# Side-chain changes in a minibinder against a Mesorhizobium DUF982 protein

The target is a DUF982 domain-containing protein from Mesorhizobium.

Target sequence: MNRGQFEEPVTLLVGMGFPRKIDSVMEAYALLQDWPSAGRNGAHAIALNACKAGIVGEIDPETVRATLVSFARRHDILVPDMVTPLATVAGGALRTS

Starting binder: SMSPKEKRAAIKRKQKEAAKLYGQMQALMRQTNPLAVEPRAGGDSPEIRAQIKALWDQIIALLIKYLDTGNETDALKAELAQ

Structure prediction before any mutation:
């Protein structure tokens, strides 16, 4: 896929704590360009450069997504998907004990 | 358990490790810039794309270590604040 879209969106808490769904390289780039200056550290710089590489098609969108997730986890703003938990359905094998 | 003095020493070591990891990531990123911006005459090549991908895979692996080191540092700082 050369459209820059992620296979799954990444949901982050931004600004006043509002959830924001990021599902493409361009959206990730816009988020990081608007990042508060006080929070711009080495991880931010790496994530921004990954977005730039994704925009020009040099790396896959999934590589950009992985970088964004790593960045968001460090800042404790990553929100899990709020869809039905697949682990609950898949994890039912432990009913025997 | 670690004394406060031992925790502060560990924090300093981890901060030095984080700086080293960041420098390594910067060096790898500098290697991608000539490959990405100025393809040699004739356009993109599969070899250049593979080189850029391999560099970014390494950068991401280092980023994970960099973030883990930061989390460990934050945990030690939190213990000192108790």
């Amino acid at each position: 896929m050369n459209r820059g879209q992620f296979e799954e969106p990444v949901t982050l808490l931004v600004g006043m704590g509002f959830p924001r769904k990021i599902d493409s390289v361009m959206e990730a780039y816009a988020l990081l360009q608007d990042w508060p200056s006080a929070g711009r550290n080495g991880a931010h710089a790496i994530a921004l450069n990954a977005c730039k590489a994704g925009i020009v098609g040099e790396i896959d969108p999934e590589t950009v997504r992985a970088t964004l997730v790593s960045f968001a986890r460090r800042h404790d703003i990553l929100v899990p998907d709020m869809v039905t938990p697949l682990a609950t359905v898949a994890g039912g094998a432990l009913r025997t004990s | 358990s670690m004394s406060p003095k031992e925790k502060r020493a560990a924090i300093k070591r981890k901060q030095k490790e984080a700086a080293k990891l960041y420098g390594q990531m910067q060096a790898l990123m500098r290697q991608t810039n000539p490959l990405a911006v100025e393809p040699r005459a004739g356009g993109d090549s599969p070899e250049i794309r593979a080189q850029i991908k391999a560099l970014w895979d390494q950068i991401i692996a280092l980023l994970i270590k960099y973030l883990d080191t930061g989390n460990e540092t934050d945990a030690l700082k939190a213990e000192l604040a108790q």

Every structure and every effect on binding described here comes from computation, not experiment.

## Round 1: Met29→Gln

Met29→Gln brings a large improvement in predicted affinity over the starting binder. In binder helix 1, methionine rests against target Ile46 and Asn49, whereas glutamine hydrogen-bonds to Asn49. A polar side chain probably suits that amide neighbour better than a hydrophobic one. This variant becomes the template, the best design so far, on which the next mutation is made.

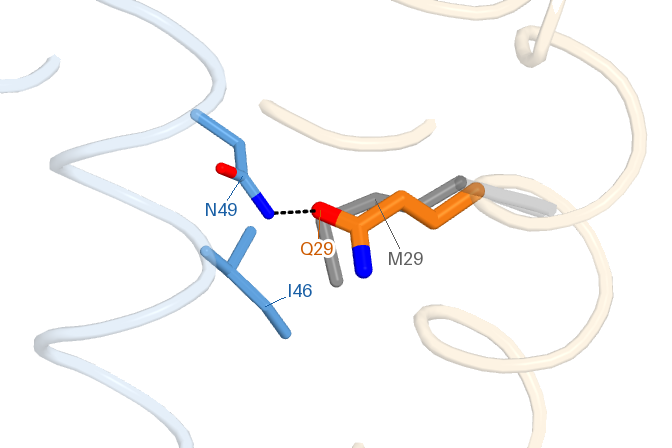
Met29→Gln beside target Ile46 and Asn49, with the old side chain gray, the new one orange and target residues blue. In every panel, a dashed line is a polar contact in that particular model; the text goes by what most predictions agree on, which may be fewer bonds.

## Round 2: Asp74→Leu

Introduced into the template, Asp74→Leu is a predicted setback for binding. The aspartate in binder helix 2 forms a salt bridge with target Arg74, while leucine finds no lasting partner. Binder Asp68 now leans on that arginine, and binder Trp56 loses target Ala53. The missing charge pair is the likely cost, and Asp74 stays.

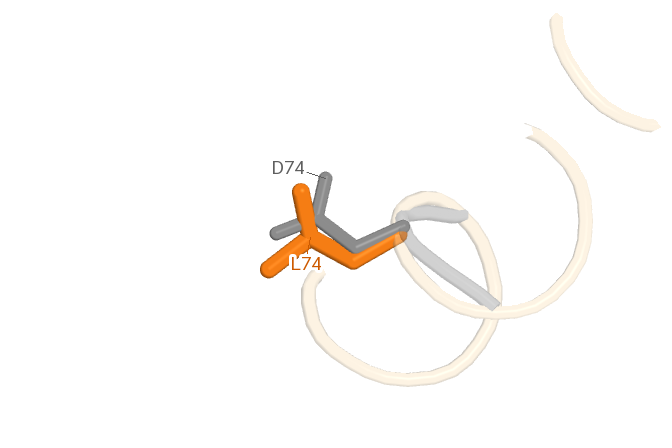
Asp74→Leu, with the old binder laid onto the new pose and no target residue close enough to draw.

## Round 3: Ile64→Val

With Ile64→Val, the binder's modelled affinity falls. This helix 2 isoleucine grazes target Ala66 and Ser70, and the shorter valine reaches only Ser70. Binder Tyr66 gains a hydrogen bond to the backbone of target Gly42, while binder Trp56 loses target Ala53. These mixed shifts offer no clear explanation. Ile64 is kept.

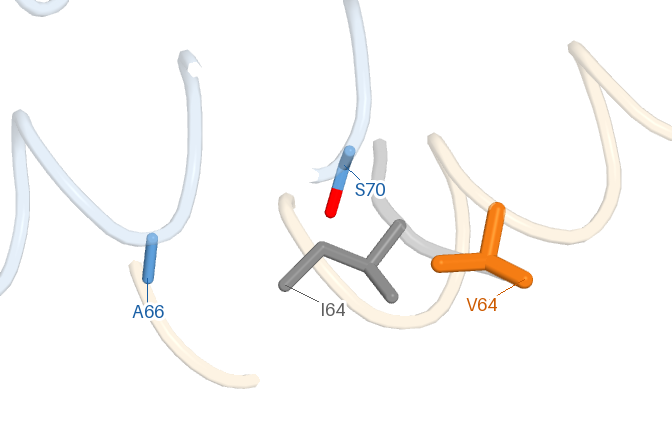
Ile64→Val with target Ala66 and Ser70.

## Round 4: Ile59→Val

The Ile59→Val variant is expected to bind far more loosely than the template. At this helix 2 position, both side chains only brush target Ile46, so the contacts do not explain the loss. Isoleucine's extra carbon may support the binder's own packing. The template is unchanged.

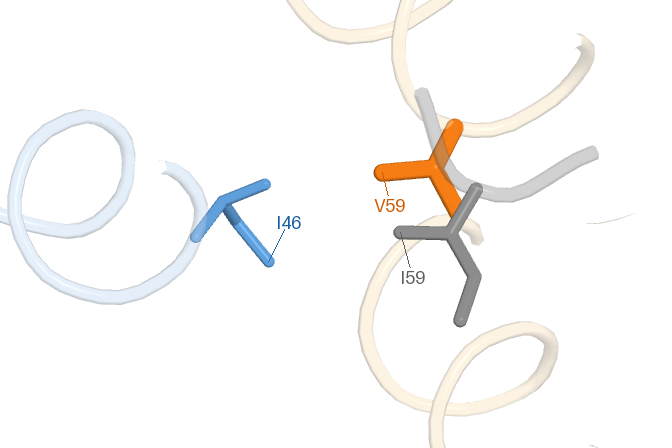
Binder Ile59→Val near target Ile46.

## Round 5: Pro39→Leu

For Pro39→Leu, the prediction is better affinity than the template's. Neither residue, in binder helix 1, keeps contact with the target. Elsewhere, binder Arg40 gains a salt bridge with target Glu58, binder Tyr66 hydrogen-bonds to the backbone of target Gly42, and binder Asp68 meets target Arg74. Binder Ile52 and Trp56 lose target Glu58 and Ala53, respectively.

The benefit appears indirect: removing proline's constraint on the backbone may let nearby residues settle differently. Leu39 joins Gln29 in the template.

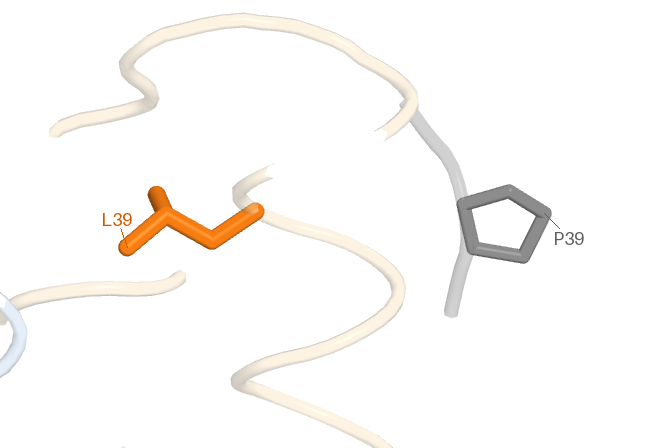
Pro39→Leu, with the old binder superimposed on the new pose and no target residue near enough to show.

## Round 6: Ile60→Ser

In this binder, Ile60→Ser is computed to set binding back. The helix 2 isoleucine lies against target Thr67, and serine replaces that packing with a hydrogen bond to the same residue. Threonine offers both a methyl and a hydroxyl, and here covering it seems worth more than bonding to it. Ile60 remains.

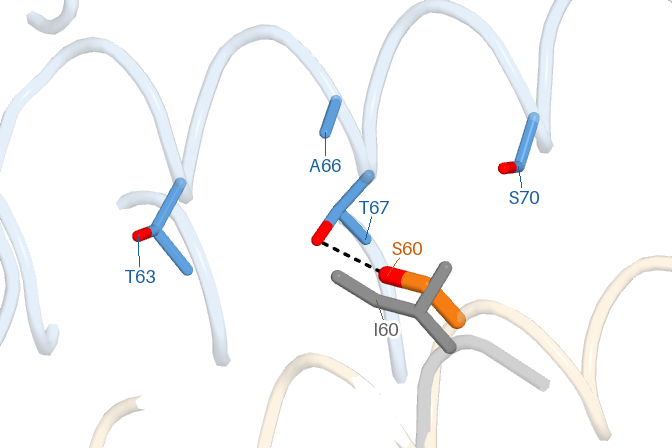
Ile60→Ser among target Thr63, Ala66, Thr67 and Ser70.

## Round 7: Lys53→Ser

When Lys53→Ser modifies the binder, predicted affinity drops. From helix 2, lysine just reaches target Thr63, while serine has no stable target contact. Binder Asp68 also stops packing against target Arg74. Such modest changes leave the cause uncertain, though serine's lower helix propensity may contribute. Lys53 stays.

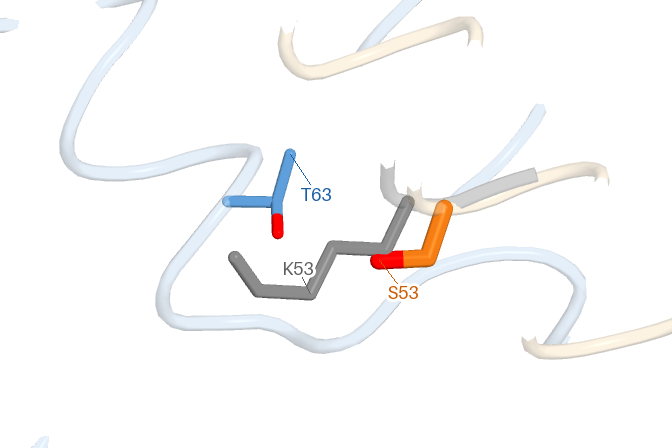
Lys53→Ser near target Thr63.

## Round 8: Gln29→His

The Gln29→His variant is predicted to bind on par with the template. Histidine still sits against target Asn49 but lacks glutamine's hydrogen bond. That bond alone is therefore unlikely to explain round 1, and the polarity these two side chains share may matter more. Gln29 is retained.

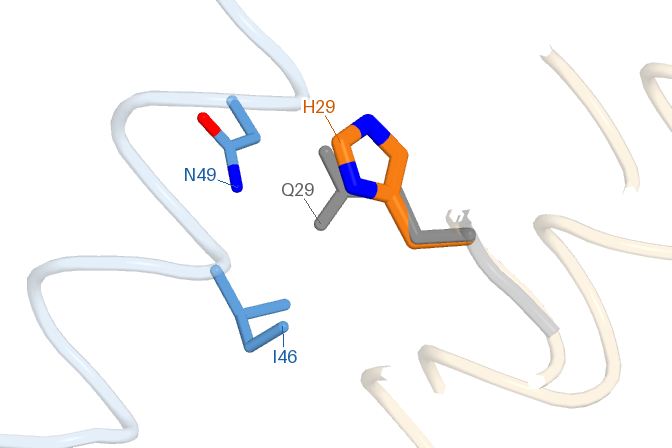
Gln29→His beside target Ile46 and Asn49.

## Round 9: Pro46→Glu

Pro46→Glu gives no real departure from the template's computed affinity. Neither side chain at this helix 2 position holds a target contact, which fits the neutral result. Replacing a proline is thus no guarantee of a gain, and the mutation is not carried forward.

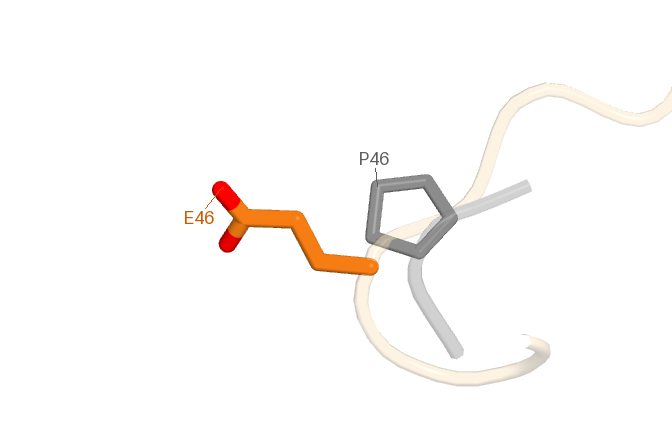
Pro46→Glu, with no target residue close enough to draw.

## Round 10: Ile64→Pro

Placed in the template, Ile64→Pro is a large setback for modelled binding. Isoleucine now rests on target Ser70, and proline loses that contact. Binder Leu63 and Leu67 both leave target Ala43, and the salt bridge from binder Arg40 to target Glu58 breaks. New packing by binder Ile59 and Leu63 on target Ile46, and by Leu63 on target Thr67, does not compensate.

Proline lacks the backbone NH needed for helical hydrogen bonding, so it probably distorts helix 2. Ile64 stays.

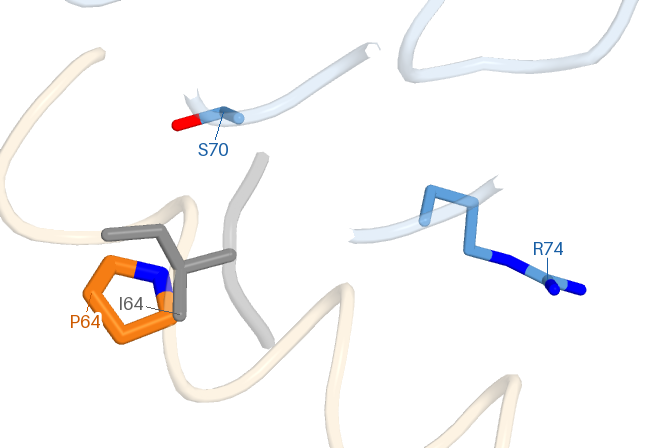
Ile64→Pro with target Ser70 and Arg74.

## Round 11: Arg49→Tyr

With Arg49→Tyr, expected affinity for the target falls. The helix 2 arginine hydrogen-bonds to the backbone of target Gly57. Tyrosine instead lies along target Glu58 and Ile59 and bonds to the backbone of target Asp60, while binder Tyr66 loses its bond to target Gly42. Fitting a rigid ring against this loop may shift the binder unfavorably. Arg49 is kept.

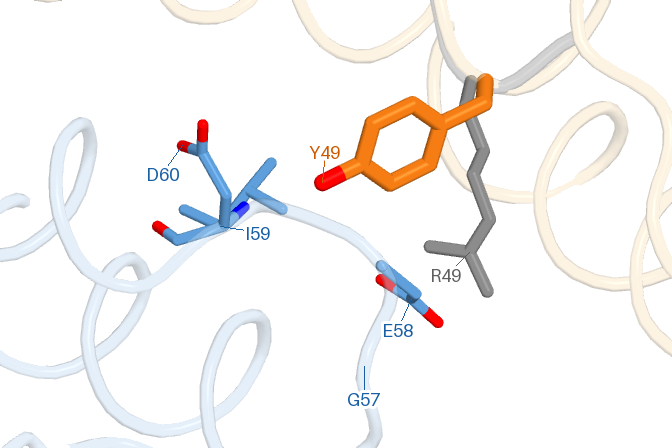
Arg49→Tyr beside target Gly57, Glu58, Ile59 and Asp60.

## Round 12: Tyr22→Arg

The Tyr22→Arg variant is modelled as a far looser binder than the template. In helix 1, tyrosine covers target Gly42 and Ile46, whereas arginine only skims Gly42. Binder Ile64 and Asp68 also lose their packing on target Ser70 and Arg74, respectively. Arginine may fit poorly enough here to disturb the wider interface. Tyr22 remains.

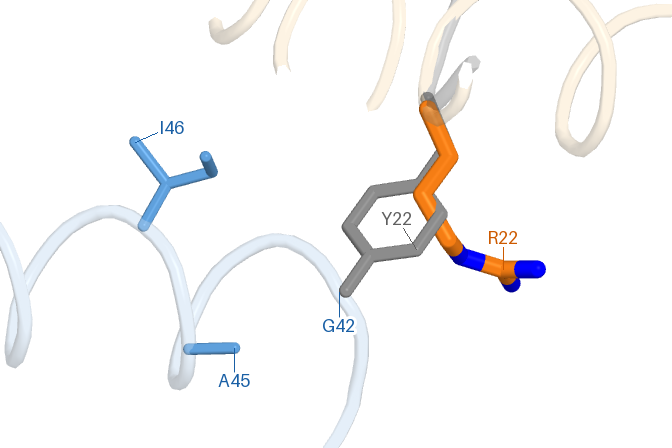
Tyr22→Arg near target Gly42, Ala45 and Ile46.

## Round 13: Ala36→Pro

Ala36→Pro brings a steep decline from the template's predicted affinity. Both residues contact target Glu58, but binder Arg49 and Tyr66 lose their hydrogen bonds to the target backbone, and binder Asp68 stops packing against target Arg74. Proline plausibly bends helix 1, with effects well beyond its own position. Ala36 stays.

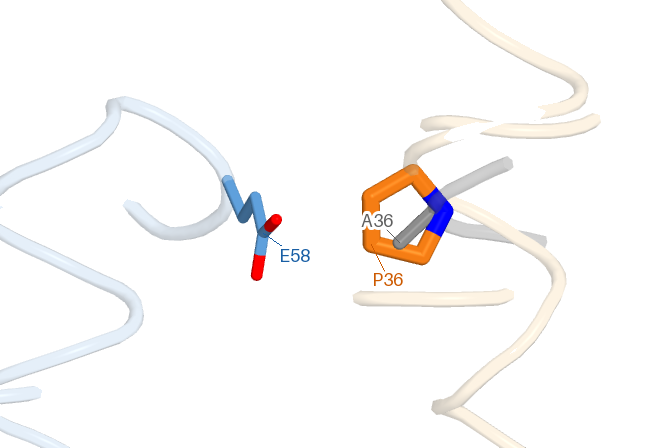
Ala36→Pro beside target Glu58.

## Round 14: Leu67→Val

Introduced into the template, Leu67→Val is a large improvement for predicted binding. Leucine in helix 2 touches target Ala43 and Arg74, while valine nestles against target Ser70, Arg73 and Arg74. Binder Ile60 gains target Thr63, and binder Leu63 gains target Ile46 and Thr67. In exchange, binder Ile64 leaves target Ser70, and binder Asp68 loses both its packing and its salt bridge with target Arg74.

The shorter side chain may let helix 2 seat more snugly along the target. Val67 joins Gln29 and Leu39 in the template.

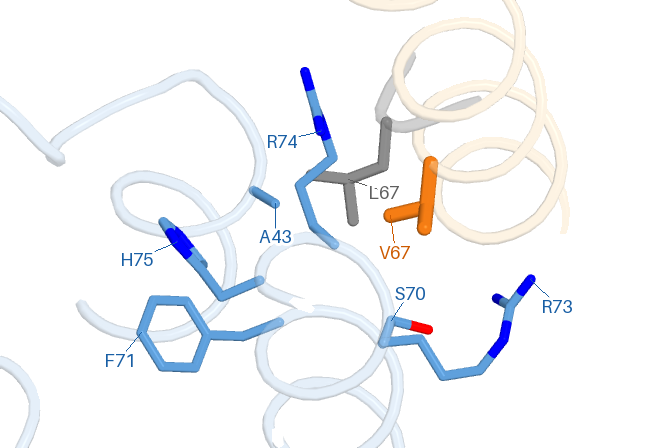
Leu67→Val among target Ala43, Ser70, Phe71, Arg73, Arg74 and His75.

## Round 15: Tyr22→Lys

After Tyr22→Lys, the binder's computed affinity holds about steady. Lysine trades tyrosine's packing on target Gly42 and Ile46 for a glancing contact with Gly42, while binder Ile59 picks up target Ile46.

Neither losing the ring nor adding a positive charge can therefore fully explain round 12. The difference may lie in arginine's shape or in the changed template. Tyr22 is kept.

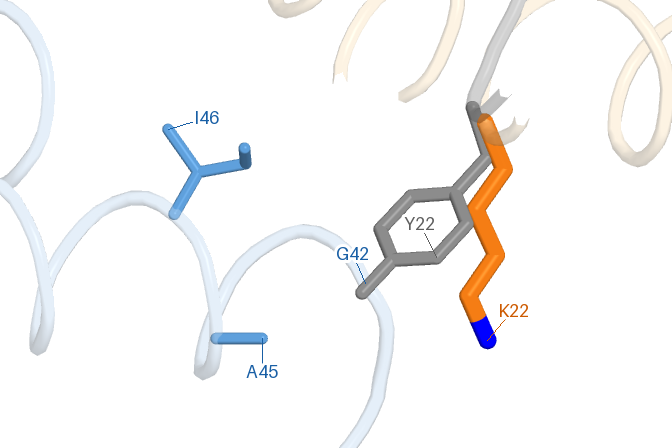
Tyr22→Lys near target Gly42, Ala45 and Ile46.

## Round 16: Tyr66→Leu

The Tyr66→Leu variant is expected to bind about as tightly as the template. This helix 2 tyrosine lies over target Gly42 and Ala43 and hydrogen-bonds to the Gly42 backbone. Leucine keeps only the packing on Gly42, and binder Gln29 loses its packing against target Asn49. A hydrophobic contact seems sufficient here, but with no gain, Tyr66 stays.

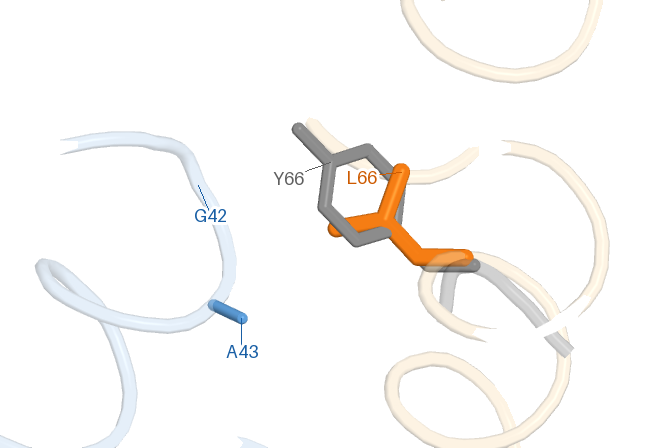
Tyr66→Leu beside target Gly42 and Ala43.

## Round 17: Arg49→Asn

For Arg49→Asn, predicted affinity shows little departure from the template's. Asparagine gives up the hydrogen bond to target Gly57 and finds no steady replacement. That bond appears dispensable, which suggests that the cost in round 11 comes from accommodating tyrosine. The template retains Arg49.

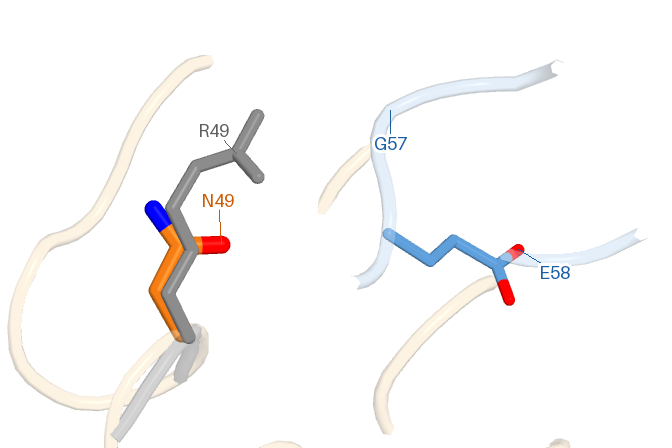
Arg49→Asn near target Gly57 and Glu58.

## The best design and what the target wants

The best design is the round 14 variant, which carries Met29→Gln, Pro39→Leu and Leu67→Val and is predicted to bind far better than the start.

Final binder: SMSPKEKRAAIKRKQKEAAKLYGQMQALQRQTNPLAVELRAGGDSPEIRAQIKALWDQIIALLIKYVDTGNETDALKAELAQ

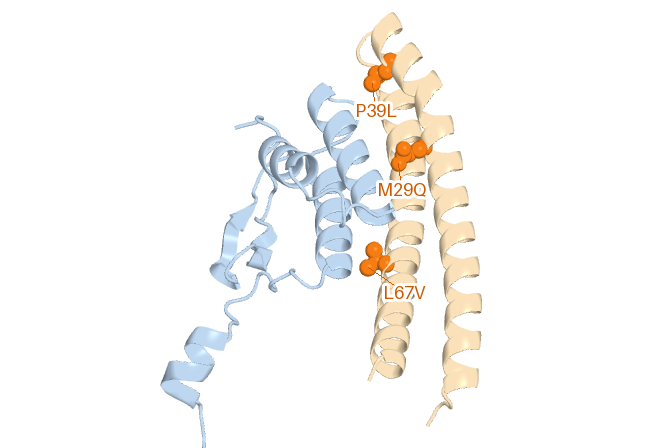
The whole final complex, with the target pale blue, the binder pale orange and side chains that differ from the start as orange spheres.

In this confidently predicted interface, binder helix 2 lays Trp56, Ile60, Leu63 and Val67 across the target's helices. The predictions favor a hydrophobic row here, with isoleucine over serine at 60 and compact valine over leucine at 67. Trp56 and Leu63 are never varied, so their importance is inferred from contacts alone.

On binder helix 1, Tyr22 and Met25 cover target Ile46, and Ala36 meets target Glu58. The predictions favor polar glutamine or histidine at binder position 29, facing target Asn49, and leucine over proline at 39. Target Arg73 and Arg74 are met by binder Asp68, Asn71 and Asp74, with an acidic side chain favored over leucine at 74.

The predictions tolerate binder Lys22, Asn49 or Leu66, each tried alone. They argue against arginine at 22, tyrosine at 49 and shortening binder Lys53, Ile59 or Ile64, however slight their target contacts look, and they strongly disfavor proline at helical positions 36 and 64.